# Reading a minibinder's interface with a TetR regulator

The starting design is a 66-residue minibinder that lays two helices, joined by a short loop, against a TetR family transcriptional regulator from Pseudonocardiaceae.

The starting binder: MRRRRRRRPQAEARRELEGRILEKIEEVERLDEERGARDPFSRLVIRYVIRVFQAQIESFRERYQR

The target, possibly one domain of the full protein: MAPDAARRSDRSRRAILAAALELVETVGYAKLTIEAVAARAGVGKQTIYRWWPSKGPLLFDAFVELSAVGRAVRPWGDLGDDLKAELRDAIGELVERRFDQVCRVLVHEARTDLVTLLLTPRRVVMEQRLATAQRAGEIRGDVDVPAAVELLLGPVYHRWLLRTGPLTGTFSDTVVDLTLRALRG

In silico complex, binder last:
């Protein structure tokens, strides 16, 4: 069976994206070059330039492919269960190799402002979940909801960024349980 | 406790979340106007974040239109 031009093009695109992500992990963004990506992917550099004019847009498309994991908003039920699900989803995103690589490039480039921006969609959902719980009396009325979200997400992001320990569901479940005791106490 | 009132608080919470997401999209679009044309990293991250917010809204609308 002769290769379909669309299938061949898709294999090349994925090979280029994979090569870029591997190389950025080993040499860093500043040293990443289109020539090195082409060599690793087994393509000519003109093939890469057909899709991406430079390494920035290339990494953006690789990052977009990483984000194919949905950010679906779950039906809300028990508060503890909802927060545990959110933190387990956050861990799943953070341990995904490609997302991790892009975020660490941004930190390396002293762009923590952009890392903060990447984290905003989850913060918005969690803030609303806690605000709803607060109005329902499930947590104290004097709780600073943004601070409570930082208590929930902070330990996960701290472990992820600084590699201080394993990112497990057991860890994040414990963070939720401890935080809820503080918010209900 | 009124059993019918539980549906209204969830519908209100959903509408509030959607409104906050739309507000954040506008905020992030303003940031793109301020930074994105001069800073390719900013543009990349901003457009990704907007896509995530839009996916959240689409998920809400699909789930709660039924």
């Amino acid at each position: 069976m002769a290769p379909d031009a669309a299938r061949r093009s898709d294999r090349s695109r994925r090979a280029i994206l994979a090569a870029a992500l591997e190389l950025v992990e080993t040499v860093g963004y500043a040293k990443l070059t289109i020539e090195a990506v082409a060599a690793r992917a087994g393509v000519g550099k003109q093939t890469i330039y057909r899709w991406w004019p430079s390494k920035g847009p290339l990494l953006f498309d690789a990052f977009v492919e990483l984000s194919a994991v949905g950010r679906a908003v779950r039906p809300w039920g028990d508060l503890g269960d909802d927060l545990k699900a959110e933190l387990r989803d956050a861990i799943g995103e953070l341990v995904e190799r490609r997302f991790d690589q892009v975020c660490r490039v941004l930190v390396h480039e002293a762009r923590t402002d952009l890392v903060t921006l990447l984290l905003t969609p989850r913060r918005v959902v969690m803030e609303q979940r806690l605000a709803t719980a607060q109005r329902a009396g499930e947590i104290r009325g004097d709780v600073d909801v943004p601070a409570a979200v930082e208590l929930l997400l902070g330990p996960v992001y701290h472990r992820w960024l600084l590699r201080t320990g394993p990112l497990t569901g057991t860890f994040s479940d414990t963070v939720v349980d401890l935080t809820l005791r503080a918010l209900r106490g | 406790m009124r059993r019918r009132r539980r549906r209204r608080p969830q519908a209100e919470a959903r509408r509030e979340l959607e409104g906050r997401i739309l507000e954040k999209i506008e905020e992030v679009e303003r940031l793109d106007e301020e930074r994105g044309a001069r800073d390719p990293f900013s543009r990349l991250v901003i457009r990704y974040v907007i896509r995530v917010f839009q996916a959240q809204i689409e998920s809400f609308r699909e789930r709660y239109q039924r």

The binder's first helix runs past target Trp76, Val124 and Gln128, and its loop meets target Arg111. The second helix covers a hydrophobic patch around target Leu114, Leu117, Leu118 and Pro121, then reaches the target loop containing Val73. All structures here are predicted, and every binding outcome is computed from them rather than measured.

## 1. Phe41Tyr

Would the binder be predicted to bind better or worse after Phe41Tyr? Neither, it should be similar. Early in the second helix, Phe41 touches target Leu106, Glu109 and Leu114. Tyrosine keeps Leu106 and trades the others for target Phe60, while binder Gln56 loses its hydrogen bond to the target backbone at Pro121. Either ring seems acceptable, and the starting design remains the running best.

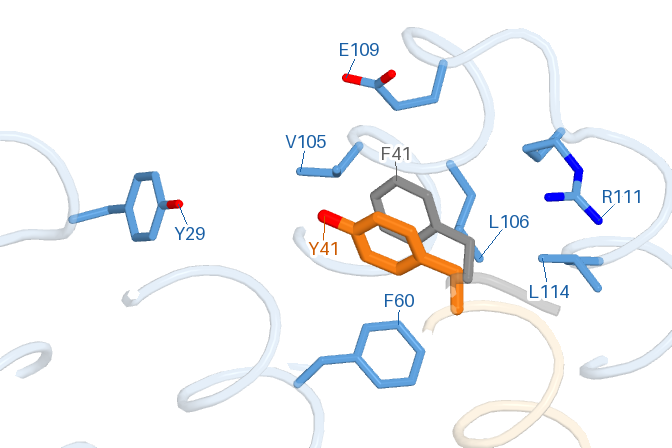
Phe41Tyr near target Phe60, Leu106, Glu109 and Leu114, with the old side chain gray, the new one orange and target residues blue. The close-ups each come from a single predicted structure, whose polar contacts are dashed; the description keeps to bonds found in a majority of the models.

## 2. Lys24Glu

How does Lys24Glu alter the way the binder recognises the target? Predicted recognition is essentially unchanged. This first-helix position leans on target Val124 with either charge, which suggests that the side chain's carbon stem supplies the contact. Binder Arg20 also reaches Val124, but comes near the like charge of target Arg123. The swap is not kept.

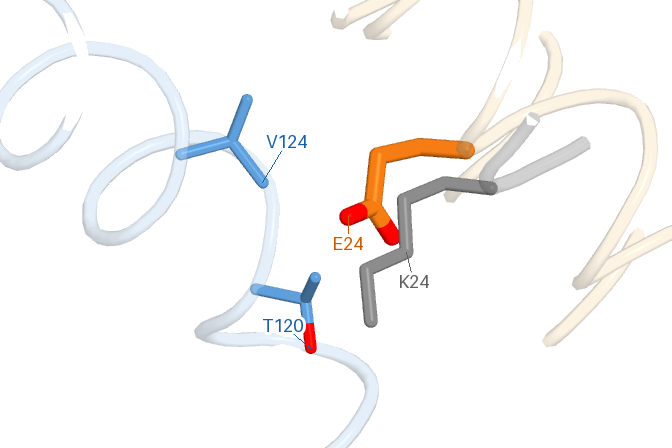
Lys24Glu beside target Thr120 and Val124.

## 3. Arg47Leu and Arg63Leu

Does pairing Arg47Leu with Arg63Leu hurt or help binding? It hurts, in the prediction. Both lie in the second helix, where position 47 has no consistent target partner before or after. Arg63 hydrogen-bonds to the backbone of target Val73 and touches Pro75; leucine rests against target Arg74 and Pro75 but cannot make that bond. This may explain the decline, though neither swap is tested alone. Both arginines stay.

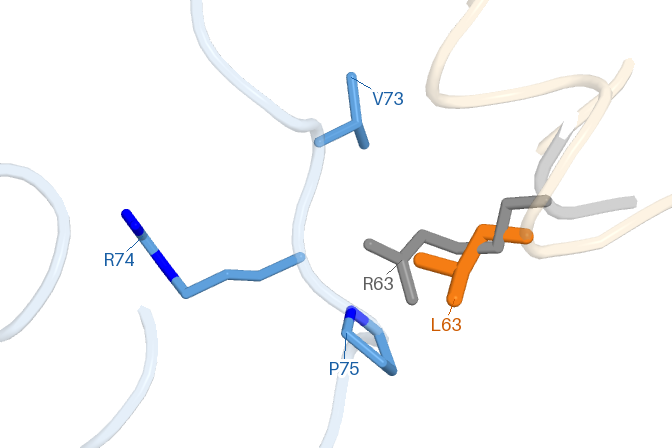
Arg63Leu beside target Val73, Arg74 and Pro75.

## 4. Val49Tyr and Gln56Ala

Is the mutant with Val49Tyr and Gln56Ala a gain or a loss for predicted binding? Seemingly a large loss. In the running best, Val49 nestles among target Leu117, Leu118 and Pro121, while Gln56 touches target Arg71 and Val73 and bonds to the Pro121 backbone. The mutant cannot be placed reliably on the target. Tyrosine may be too bulky, or alanine too short, but their effects cannot be separated. Both are dropped.

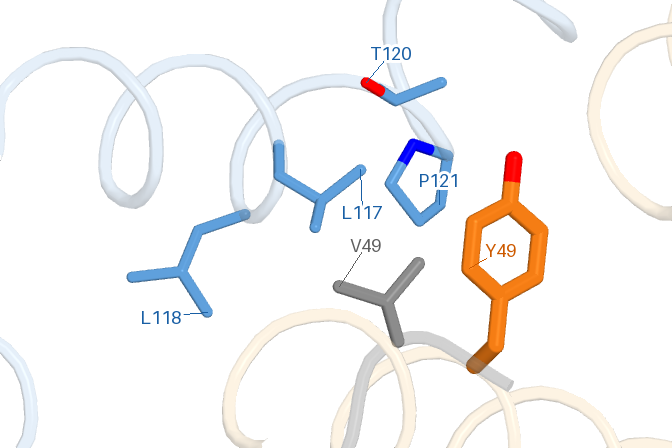
Val49Tyr, laid onto the earlier design's pose, with target Leu117, Leu118, Thr120 and Pro121.

## 5. Ala13Gly

Is Ala13Gly expected to increase affinity for the target? Yes, an increase is expected. Alanine in the first helix presses against target Trp76 and Thr132, whereas glycine only grazes them. Nearby, binder Pro9 now reaches target Ala136, and binder Gln10 meets Trp76 and hydrogen-bonds to the backbone of target Gly77. Removing the methyl group may let this stretch settle closer, outweighing the loss of binder Gln56's bond to target Pro121. This mutant becomes the running best.

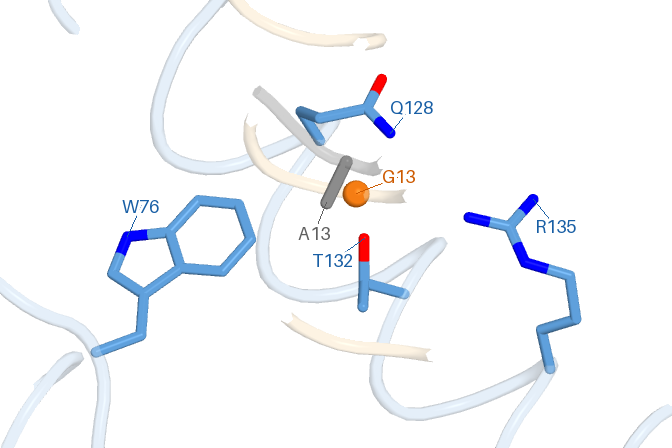
Ala13Gly among target Trp76, Gln128, Thr132 and Arg135.

## 6. Pro9Ile

Does the Pro9Ile mutant bind more tightly or more loosely than the running best? More tightly, as modelled. Proline touches target Ala136, and isoleucine extends that contact to Arg135. Farther along the first helix, binder Arg20 gains a salt bridge with target Glu127. Isoleucine offers more hydrophobic surface and restores a backbone NH for helical bonding, either of which could help. It is carried forward with Gly13.

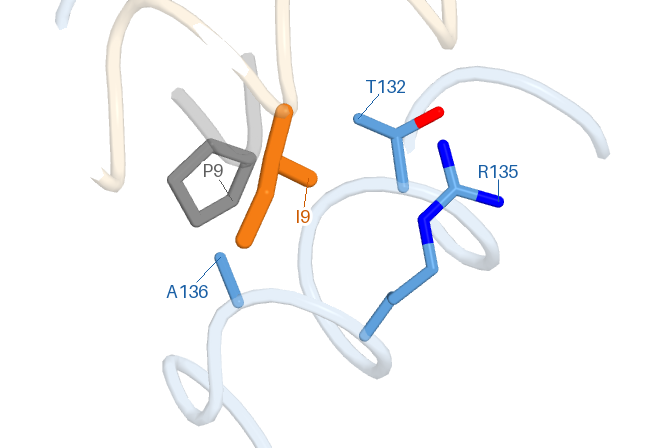
Pro9Ile near target Thr132, Arg135 and Ala136.

## 7. Gly13Pro

Would the binder bind better or worse after Gly13Pro? Far worse, according to the prediction. In the running best, the glycine backbone hydrogen-bonds to target Gln128. Proline touches target Trp76 and Thr132 instead, while binder Ile9 loses target Arg135 and binder Gln10 loses its bond to target Gly77. Like alanine, proline may hold this stretch away, and its ring probably strains the helix too. Glycine stays.

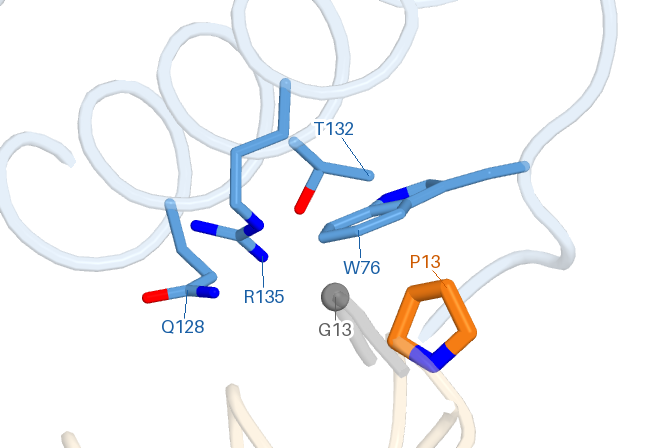
Gly13Pro among target Trp76, Gln128, Thr132 and Arg135.

## 8. Arg6Ala and Phe60Lys

How do Arg6Ala and Phe60Lys together alter recognition of the target? Computed recognition is about the same. Binder Arg6 only brushes target Gly77 and Glu138, and binder Phe60 rests on target Val73; neither replacement finds a lasting partner. Binder Ser59 loses its hold on the target loop, but binder Arg14 gains hydrogen bonds to that loop's backbone at Val73 and Arg74, perhaps compensating. Neither swap is kept.

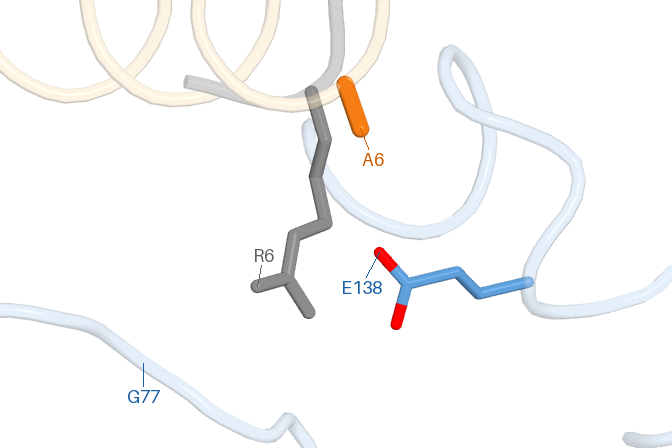
Arg6Ala near target Gly77 and Glu138.

## 9. Phe60Thr

Does Phe60Thr in the binder hurt or help predicted binding? Neither. The smaller threonine scarcely reaches target Val73, where the ring used to lie, but binder Leu17 and Gln56 now touch that valine. Together with the lysine mutant, this suggests that other residues can cover for the ring. The running best stands.

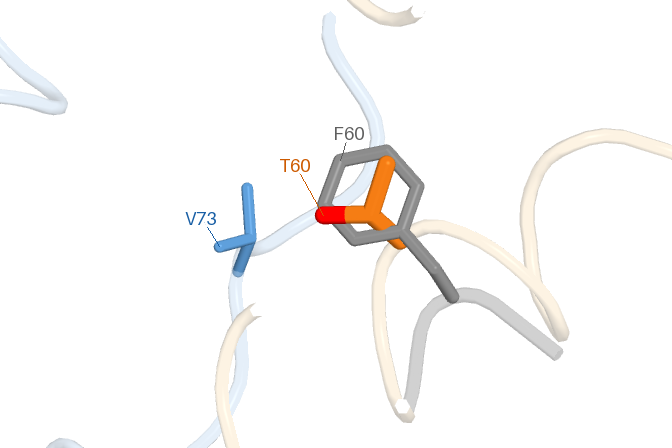
Binder swap Phe60Thr beside target Val73.

## 10. Arg14Phe

Would you call Arg14Phe a gain or a loss for binding? Seemingly a wash, as computed. Arginine in the first helix touches target Trp76, while phenylalanine spreads along the target loop from Val73 to Trp76. Binder Gln10 adds hydrogen bonds to target Arg129 and the Trp76 backbone. The contacts do not explain why this richer interface fares no better, and Arg14 stays.

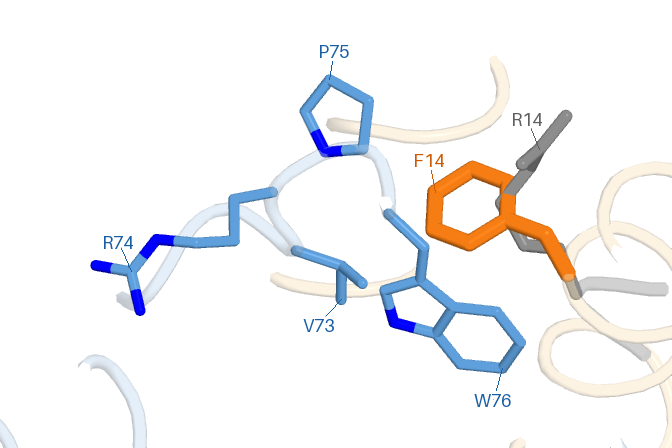
Arg14Phe along target Val73, Arg74, Pro75 and Trp76.

## 11. Ser42Val

Is Ser42Val expected to increase affinity? No, little change is expected. Near the start of the second helix, serine hydrogen-bonds to target Arg111. Valine has no hydroxyl and leans on target Leu114 instead, apparently exchanging a polar contact for a hydrophobic one of similar worth. Serine is retained.

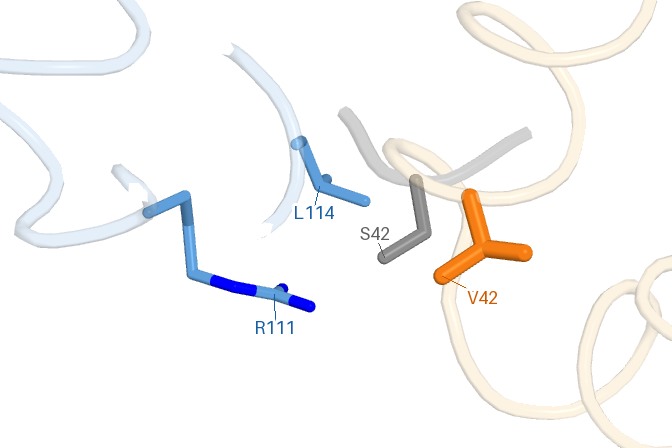
Ser42Val near target Arg111 and Leu114.

## 12. Asp39Glu

Does the Asp39Glu mutant hold the target more tightly or more loosely than the running best? Much more loosely, the prediction says. Both acids form a salt bridge from the binder's loop to target Arg111, so the contacts leave the drop unexplained. One possibility is that the shorter aspartate better supports the turn into the second helix, a common role for it. Asp39 stays.

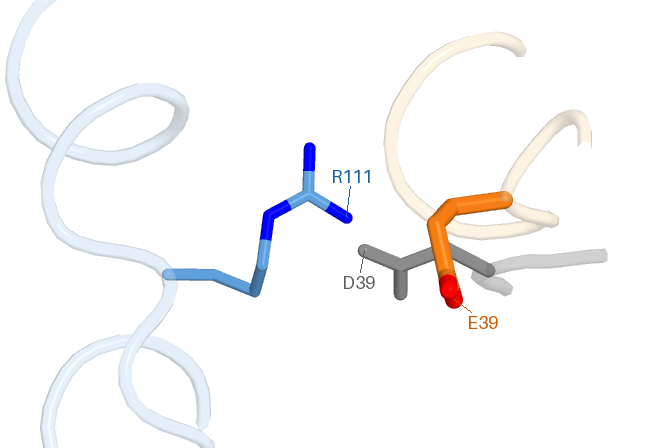
Asp39Glu beside target Arg111.

## 13. Gln10Met and Val45Asp

Would binding be better or worse after Gln10Met and Val45Asp? It is predicted to be far worse. In the running best, Gln10 touches target Trp76 and bonds to the Gly77 backbone, while Val45 sits among target Leu114, Leu117 and Leu118. No trustworthy arrangement emerges for the mutant. Burying a charge among leucines is probably costly, but methionine also lacks glutamine's bonding amide, so neither swap can take sole blame. Both are discarded.

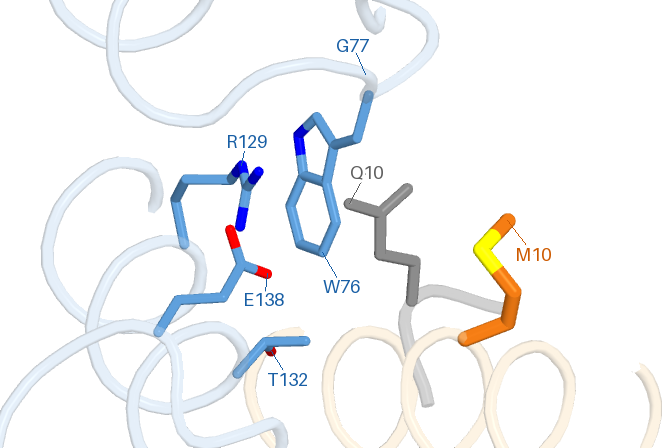
Gln10Met, laid onto the earlier design's pose, with target Trp76, Gly77 and Arg129.

## 14. Arg14Tyr and Leu17Ile

How do Arg14Tyr and Leu17Ile change the way the binder recognises the target? Modelled recognition hardly changes. Tyrosine extends beyond target Trp76 along the loop and hydrogen-bonds to the Val73 backbone. Isoleucine keeps target Trp76 and Gln128 but trades Val124 and Val125 for Val73. Binder Gln10 gains hydrogen bonds, while binder Arg20 loses its salt bridge. These shifts may cancel, and the pair is not kept.

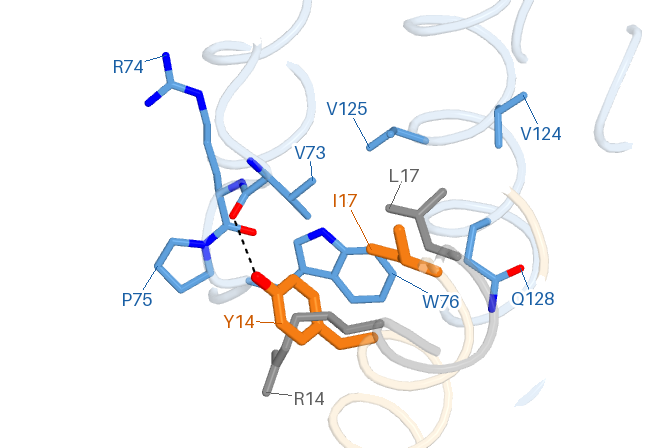
Arg14Tyr and Leu17Ile with target Val73, Trp76, Val124, Val125 and Gln128.

## 15. Val52Glu

Does Val52Glu hurt or help the computed binding? Neither. Valine in the second helix touches target Arg71 and Pro121. Glutamate keeps the proline contact and forms a salt bridge with Arg71, although binder Arg20's bridge to target Glu127 disappears. An acid seems tolerable here because a positive partner is within reach. The running best keeps valine.

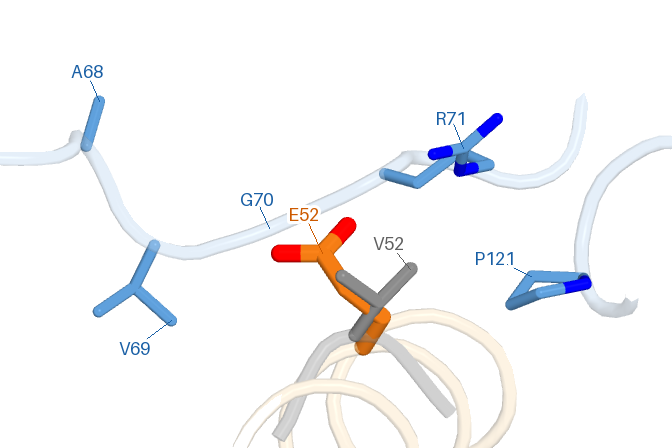
Val52Glu near target Val69, Arg71 and Pro121.

## 16. Tyr48Arg

Is Tyr48Arg a gain or a loss for binding? Seemingly neither, in the prediction. Tyrosine lies against target Phe63, Val64, Phe99 and Leu118 and hydrogen-bonds to target Glu93. Arginine retains Phe99 and Leu118 and makes a salt bridge with Glu93, which may repay the lost ring contacts. Tyr48 remains.

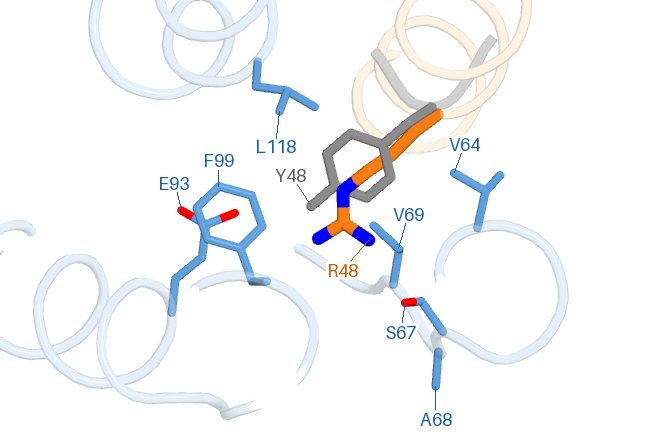
Tyr48Arg among target Val64, Glu93, Phe99 and Leu118.

## 17. Tyr64Ile

Is Tyr64Ile expected to raise affinity? No, it is expected to stay about level. Near the binder's end, tyrosine only skims target Val73, Arg74 and Pro75, and isoleucine makes no persistent contact. There is probably little to lose at this edge. The swap is set aside.

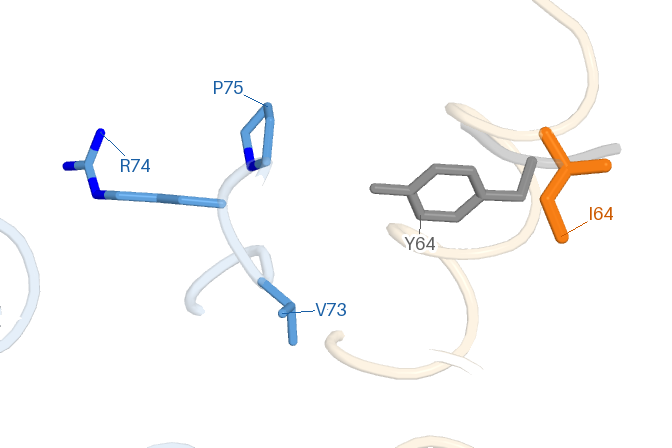
Tyr64Ile near target Val73, Arg74 and Pro75.

## 18. Val28Trp and Leu44Ala

Does the mutant with Val28Trp and Leu44Ala bind more tightly or more loosely than the running best? More tightly, by prediction. From the first helix, valine hardly reaches target Leu117, whereas tryptophan lies against both Leu117 and Thr120. In the second helix, alanine preserves leucine's contact with target Phe60. Binder Arg51 gains target Val69, though binder Phe41, Tyr48 and Val49 shed some contact. The large ring may fill a gap while alanine lets the helix settle, but neither effect is isolated. Both swaps are kept.

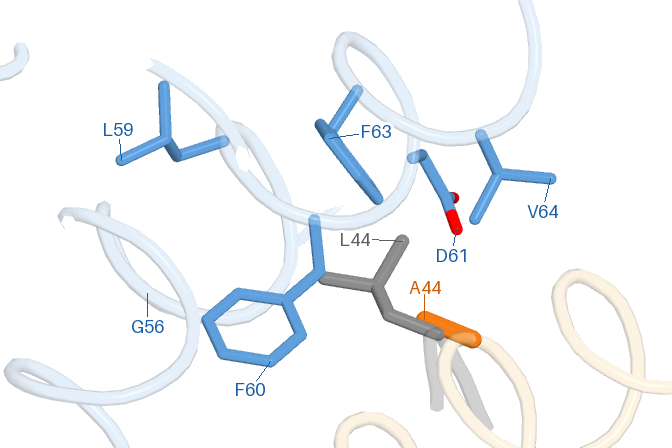
Leu44Ala near target Gly56, Phe60, Phe63 and Val64.

## What this target wants

The overall best design carries Pro9Ile, Ala13Gly, Val28Trp and Leu44Ala. It is predicted to bind far better than the start, with a confidently modelled interface.

Its sequence: MRRRRRRRIQAEGRRELEGRILEKIEEWERLDEERGARDPFSRAVIRYVIRVFQAQIESFRERYQR

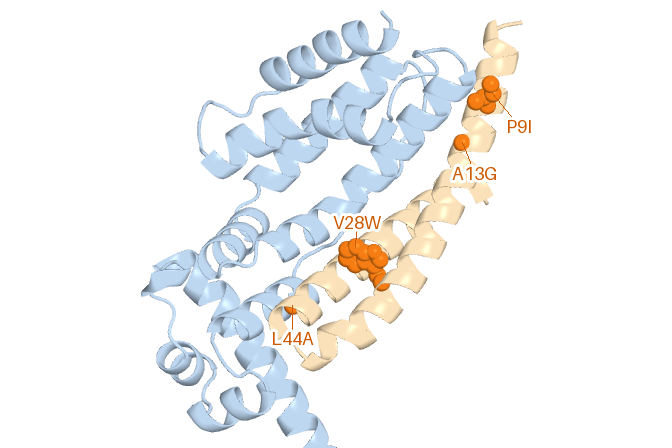
The whole final complex, with the target pale blue, the binder pale orange and side chains that differ from the start as orange spheres.

Along the binder's first helix, the predictions favor hydrophobic isoleucine at 9, against target Arg135 and Ala136, and tiny glycine at 13. In the second helix, they favor keeping compact, nonpolar Val45 and Val49 over the target's leucine patch. Large Trp28 and small Ala44 are supported as a pair.

Polar contacts frame this core. The predictions favor aspartate specifically at binder position 39, facing target Arg111, and possibly a hydrogen-bond donor at 63 for the target's Val73 backbone. Binder Glu16 and Arg20 pair with target Arg135 and Glu127, though no swap tests them. Binder positions 14, 24, 41, 42, 48, 52, 60 and 64 accept the alternatives tried without predicted gain.

The predictions argue against proline at 13 and glutamate at 39. Less certainly, because the evidence comes from paired swaps, they also discourage an acid at 45 and a bulky ring at 49. They appear to reward a close fit more than extra contacts alone.